Substitutions in a minibinder against a DUF3168 protein

The target is a DUF3168 domain-containing protein from Bacillota.

Target sequence: MINKVYSILKALNIPVKYMLRPELNSKNKIVASYHFFSEGYETYGDGKGKEFGGSLQVDIFSTVDYTSIVDQTMFLLESNGFRLADSRDSFDSLNANTQYYQKTMVFNYIESGVQNGSKN

Starting design, a 66-residue minibinder: MSKLERLIQEARDLVEELAPKAGERKAKRLYDAFKFFRKLFKAGILNSEAQVDAAFRLIDRIANSN

Folding the sequences together gives this model.
């Protein structure tokens, strides 16, 4: 799953890392990180069959307008079988002189329903 | 023209219909979304009807945002 999500998100053409935030700087003004939580077996809608799934969190960090990158992230993941469950904005500081915006998006998925954005 | 190519043209036509009716920021989001879809289509990354359906859903979501 880690490699599949990286393969999907690399189409954004921004730095992307698993678990870690890539460095924000004058060249890399928008970056992304992702990680997983609540992984396990879930019952399908008919009460039969269990499939492995979980939640994916994608964080976009930016010093500039990131609205289009957020749109593109949602498209890439939703077109590959992830379902947006929640999103929120925040604002914070890298250090005393540098602030950034953060968009957090949470997607739910079932592993059998996920594709890496290139086929079918 | 292939079916996927027709669907991509329909996405373009939809964005061109919606963008003049939108505010400047929303119009930029619509055009940026279409340009991204076209780039992925040309690269072979966007290559299924299901992915194009997701593209239309994104256009609709942007158009109906506040």

All structures and effects on binding described here come from computation, and none has been measured.

1. What does F37Y, in the binder's second helix, do to the modelled interaction with the target? Result: It loosens the interaction, in the prediction. Binder F37 packs against target F75, and tyrosine keeps that contact, while binder L58 also comes to rest on F75. The contacts do not explain the decline, though the added hydroxyl may be poorly suited to these nonpolar surroundings. The starting design remains the current lead.

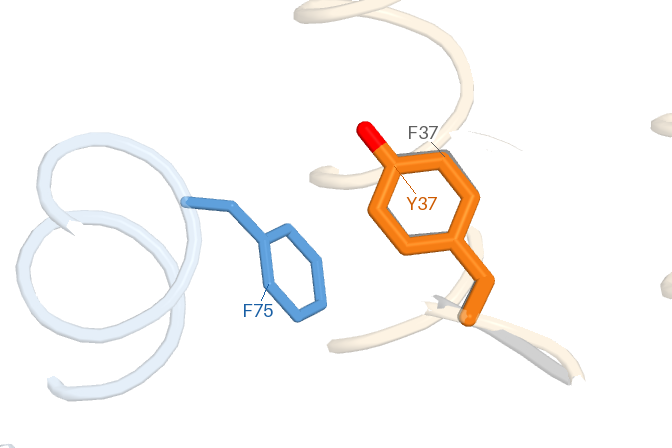
F37Y beside target F75, with the old side chain in gray, the new one in orange and the target in blue. Each close-up shows one of several predicted models, with close polar atoms joined by dashes; a bond that most other predictions lack is treated as absent in the text.

2. Does Q9E, in the binder's first helix, favour or disfavour predicted binding? Result: It does neither. The substitution turns a neutral amide into a negative carboxylate, but neither side chain is in steady contact with the target, which probably explains why the charge matters so little. The current lead keeps Q9.

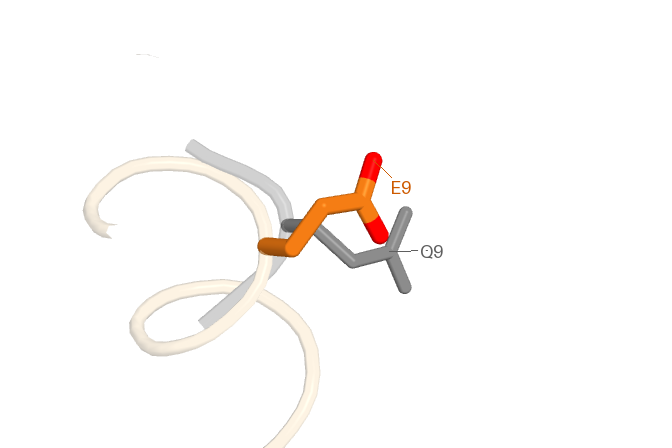
Q9E, with no target residue near enough to be drawn.

3. How does computed binding shift, if at all, with K39R in the second helix? Result: It shifts upward. Binder K39 only grazes target N13, whereas arginine forms a hydrogen bond to the backbone of target A11. Binder F36 meanwhile loses its packing on A11. Both side chains are positive, but arginine's longer reach and broad guanidinium group may make the backbone easier to engage in this design. K39R joins the current lead.

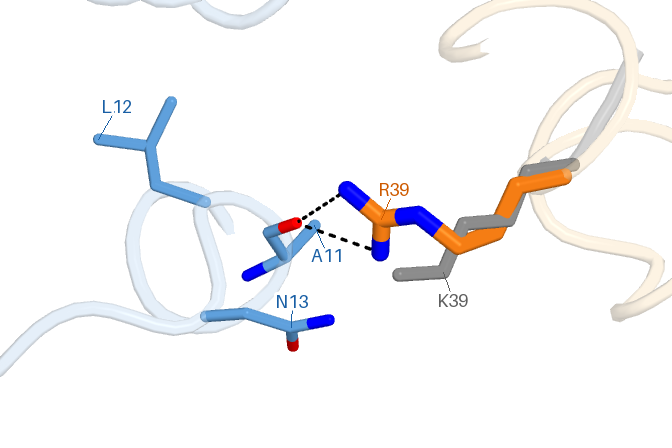
K39R with target A11, L12 and N13.

4. How does F36S, in the second helix, change predicted binding? Result: It erodes binding severely. In the current lead, the ring of binder F36 lies against target Q72, F75 and L76. With serine, the model finds no reliable placement for the binder, so there are no new contacts to interpret. A small polar side chain presumably cannot replace the nonpolar surface that the ring buries. F36 stays.

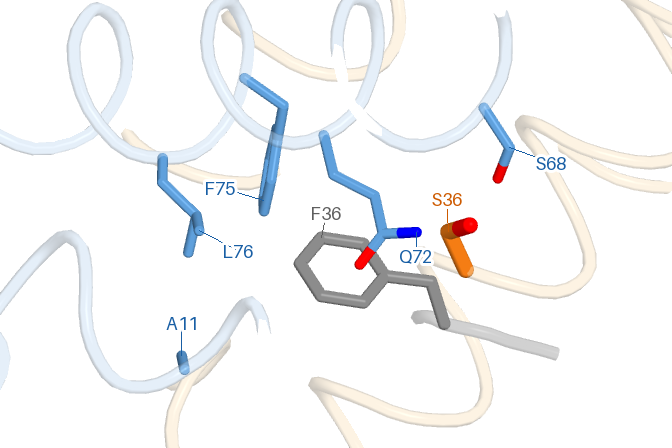
F36S with target A11, S68, Q72, F75 and L76.

5. Is the L40V variant, altered in the second helix, predicted to bind more strongly? Result: No, it appears to bind more weakly. Binder L40 packs on target F75, while the shorter valine only skims F75 and A11. Elsewhere, binder F36 regains target A11, binder L58 meets F75, and binder Q51 forms a hydrogen bond to the backbone of target S79. These gains do not rescue the variant, which suggests that leucine's fit matters more. L40 is retained.

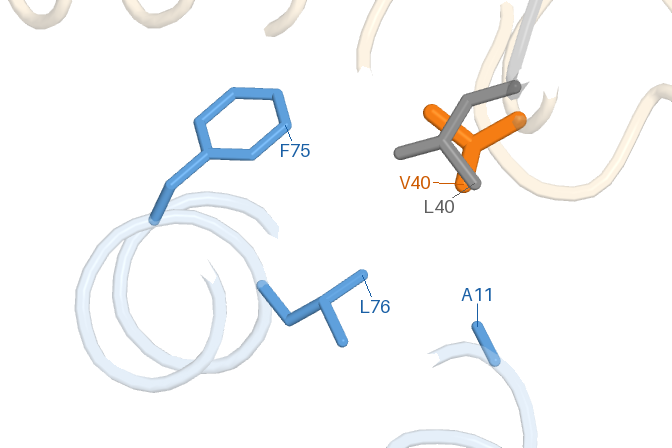
L40V with target A11, F75 and L76.

6. Where does R29Q, in the second helix, stand relative to the current lead in predicted binding? Result: Behind it. Binder R29 packs on target T67 and forms a salt bridge with target D71. Neutral glutamine cannot make that bridge and only brushes target T67 and S68. Binder R25 gains a hydrogen bond to T67, but the salt bridge from binder R61 to target E78 disappears, as does the packing of binder I62 on D71. Losing the charge pair may unsettle these other contacts. R29 stays.

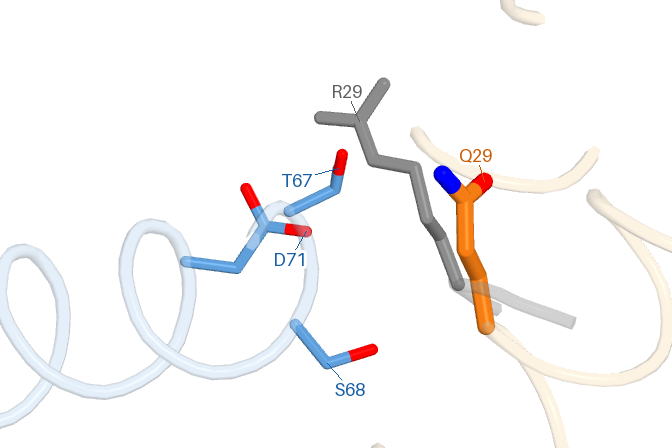
R29Q with target T67, S68 and D71.

7. What does A54P, in the binder's third helix, do to the modelled interaction? Result: Nothing notable; the interaction is predicted to hold. Proline packs on target F75 and S79 just as alanine does. It often disrupts helices because it lacks a backbone amide hydrogen, but here it seems to be accommodated without reaching any new partner. The current lead keeps A54.

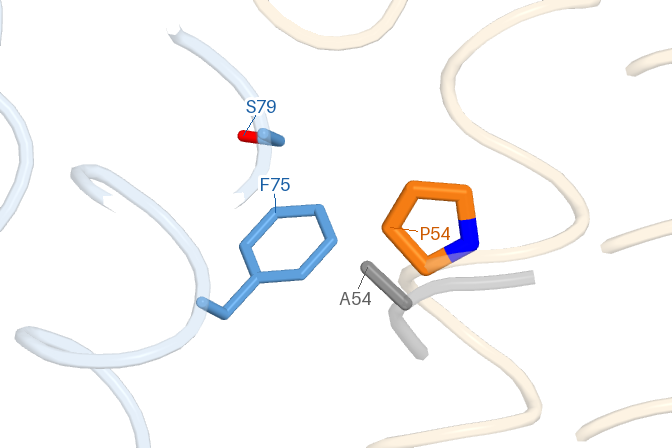
A54P with target F75 and S79.

8. Does R39L, in the second helix, favour or disfavour predicted binding? Result: It disfavours binding. Leucine's side chain cannot donate the hydrogen bond that binder R39 makes to the backbone of target A11, and it finds no lasting contact of its own. New packing of binder F36 on A11 and of binder R61 on target M74 does not compensate. This position seems to prefer a long side chain with a charged tip. R39 is kept.

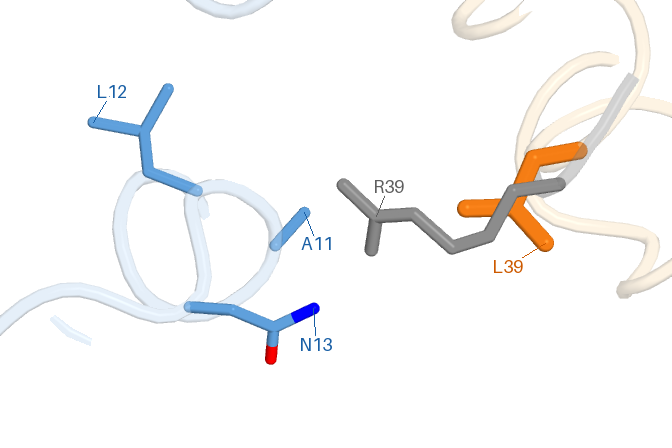
R39L with target A11, L12 and N13.

9. How does computed binding shift, if at all, with F36I? Result: It shifts sharply downward. The packing of binder F36 on target Q72, F75 and L76 gives way to a complex that cannot be modelled with confidence. Isoleucine is hydrophobic, but it is smaller and branches close to the backbone. Nonpolar character alone therefore seems insufficient, and the size and flat shape of the ring probably count too. The current lead is unchanged.

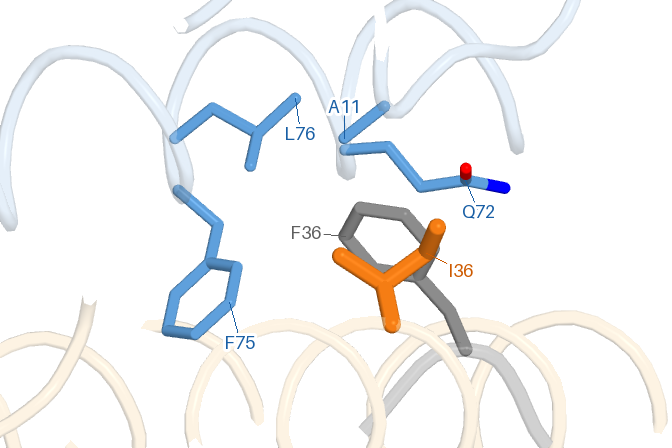
F36I with target A11, Q72, F75 and L76.

10. How does F36Y change predicted binding? Result: It erodes binding by a wide margin. Tyrosine preserves the packing on target Q72, F75 and L76 and adds a hydrogen bond to the backbone of target A11. However, binder R39 loses its own bond to that backbone, and binder L40 comes away from F75. The hydroxyl may crowd a site that phenylalanine already fills, displacing its neighbours, so a new hydrogen bond need not be a net gain. F36 stays.

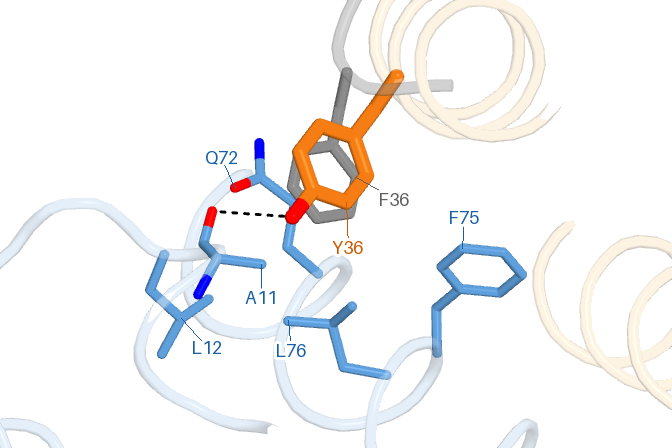
F36Y with target A11, L12, Q72, F75 and L76.

11. Is the L58T variant, altered in the third helix, predicted to bind more strongly? Result: Yes, it appears to. Binder L58 packs on target D71, while the smaller threonine makes only glancing contact with D71 and F75. The new contacts arise elsewhere: binder F36 now also packs on target A11 and L12, and binder R61 on target M74. Removing a bulky nonpolar group from beside an acidic residue may let the helices settle more closely against the target. L58T is carried forward with K39R.

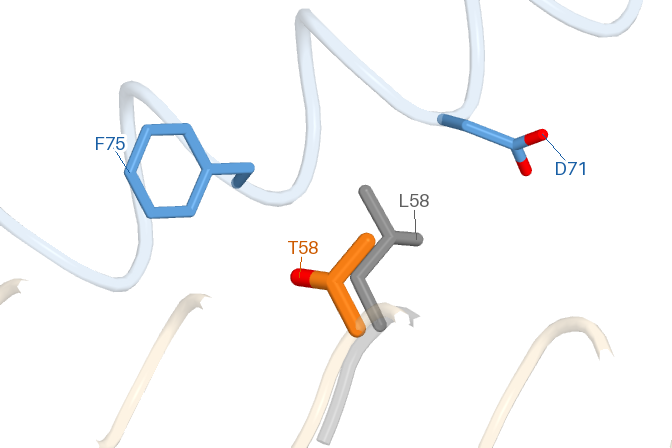
L58T with target D71 and F75.

12. Where does F36T stand relative to the current lead in predicted binding? Result: Far behind it. Binder F36 now spans target A11, L12, Q72, F75 and L76. Threonine touches only Q72, through packing and a hydrogen bond, and binder R61 loses its contact with target M74. A polar bond apparently cannot make up for leaving the hydrophobic patch uncovered. The current lead keeps F36.

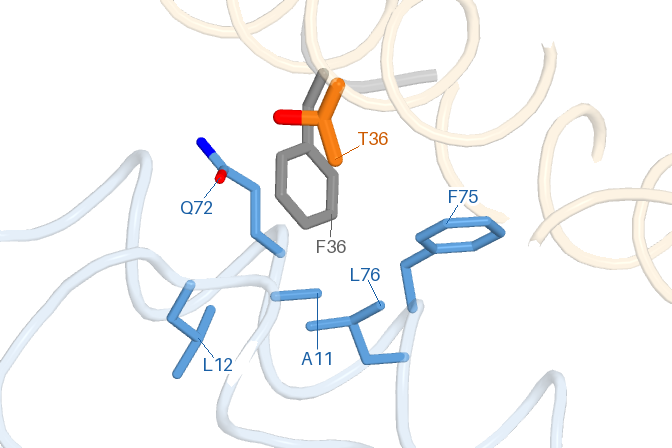
F36T with target A11, L12, Q72, F75 and L76.

13. What does F37V do to the modelled interaction? Result: The interaction is predicted to hold much as it is. Valine still packs on target F75, although binder F36 loses its contact with target L12. Taken with step 1, this suggests that binder position 37 needs no aromatic ring and accepts a smaller nonpolar group more readily than a ring bearing a hydroxyl. With no clear gain, F37 remains.

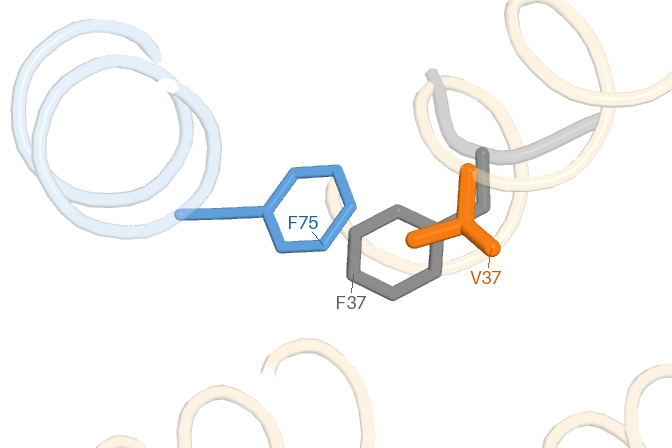
F37V beside target F75.

14. Does R39K favour or disfavour predicted binding? Result: It does neither to any clear extent. Lysine gives up the hydrogen bond to the backbone of target A11 and only lightly touches target A11 and N13, while binder F36 loses target L12. This reverses the substitution of step 3 without a matching decline, and the contacts do not explain why. The current lead now carries T58, so arginine's advantage may depend on the rest of the design. R39 is retained.

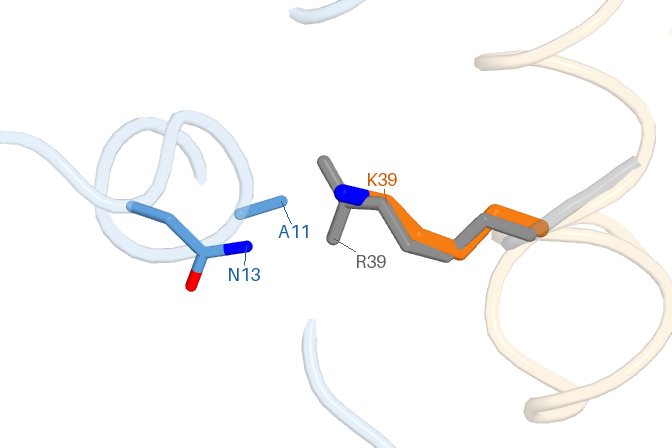
R39K with target A11 and N13.

15. How does computed binding shift, if at all, with L40M? Result: It shifts downward. In the current lead, binder L40 sits in light contact with target A11, F75 and L76. Methionine packs on A11 alone, binder R39 loses its hydrogen bond to the A11 backbone, and binder F36 loses target L12. The longer, flexible chain may intrude on its neighbours. Since valine also falls short, leucine's particular size and shape seem to suit this spot, and L40 stays.

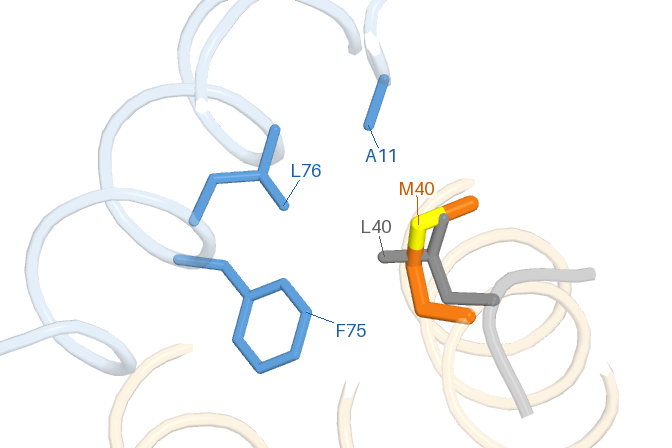
L40M with target A11, F75 and L76.

16. How does A54V change predicted binding? Result: It boosts binding. Valine keeps the packing of binder A54 on target F75 and S79 and extends it to target E78. Its two methyl groups plausibly fill space beside the target helix that alanine leaves open. Proline, in step 7, adds bulk without reaching E78, so the direction in which a side chain grows seems to matter. A54V joins K39R and L58T in the current lead.

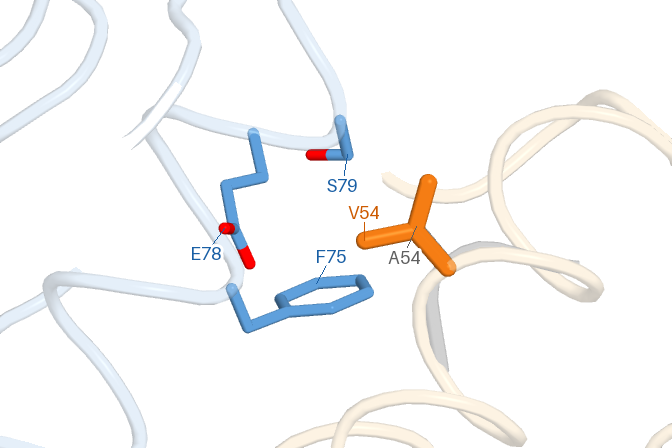
A54V with target F75, E78 and S79.

17. Is the D32A variant, altered in the second helix, predicted to bind more strongly? Result: No, it appears comparable. Binder D32 packs on target S68 and forms a hydrogen bond to it, whereas alanine just brushes target S68 and Q72. The bond seems to contribute little overall, perhaps because water can satisfy these polar groups about equally well. The current lead keeps D32.

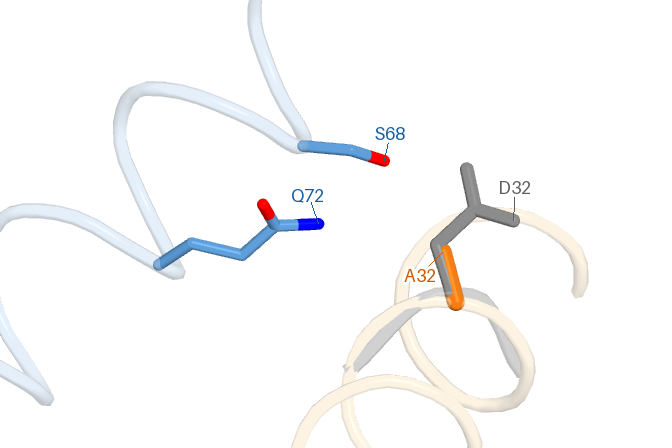
D32A with target S68 and Q72.

18. Where does R29G stand relative to the current lead in predicted binding? Result: Behind it. Glycine removes both the salt bridge from binder R29 to target D71 and the packing on target T67, leaving only a faint contact with target S68. Binder F36 also loses target A11. Glycine can destabilise a helix, but glutamine also does worse here, so the loss of arginine's charge and reach is the likelier shared cause. R29 stays.

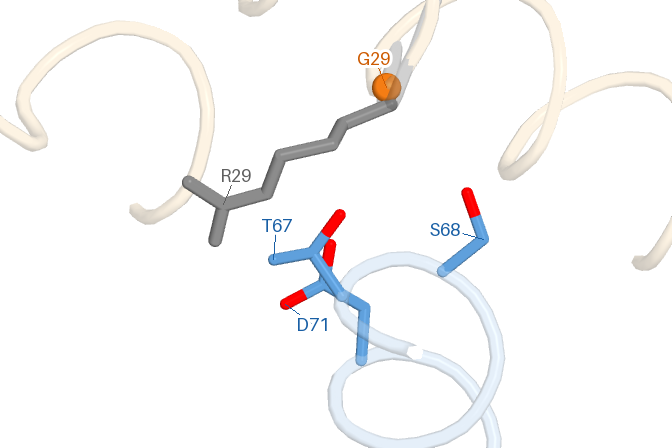
R29G with target T67, S68 and D71.

The best design overall is K39R/A54V/L58T. It has a confidently modelled interface and is predicted to bind far better than the starting design.

Final sequence: MSKLERLIQEARDLVEELAPKAGERKAKRLYDAFKFFRRLFKAGILNSEAQVDVAFRTIDRIANSN

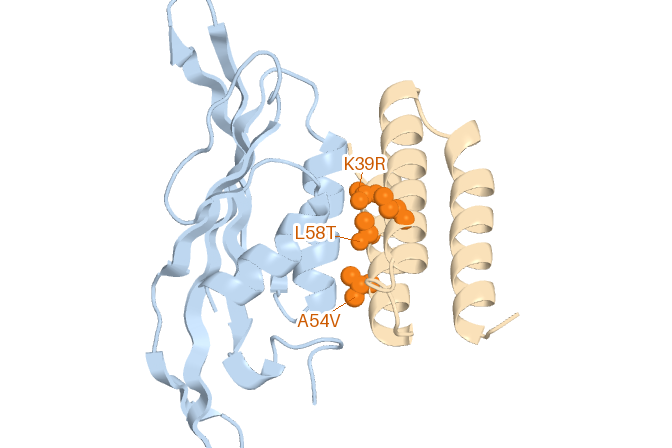
The whole final complex, with the target in pale blue, the binder in pale orange and the side chains that differ from the start as orange spheres.

For this target, the predictions favour a nonpolar cluster around target F75, extending to L76 and A11. Binder position 36 is the most demanding: it needs phenylalanine, and serine, threonine, isoleucine and even tyrosine all bring large predicted losses. Position 40 prefers leucine to valine or methionine, and position 37 accepts phenylalanine or valine but disfavours tyrosine. In the third helix, valine suits position 54 against target F75, E78 and S79, while threonine is preferred to the bulkier leucine at position 58, beside target D71.

Around that cluster, the predictions favour positive side chains. Binder R29 should keep its salt bridge to target D71, and position 39 does better with arginine than leucine, with lysine comparable in one setting. Binder R25 and R61 pair with target D65 and E78, though neither is tested by substitution. Positions 9 and 32 tolerate the changes tried. The main things to avoid are shrinking or adding a hydroxyl to the central phenylalanine, removing the positive charge at position 29 or 39, and gaining a hydrogen bond at the expense of nonpolar packing.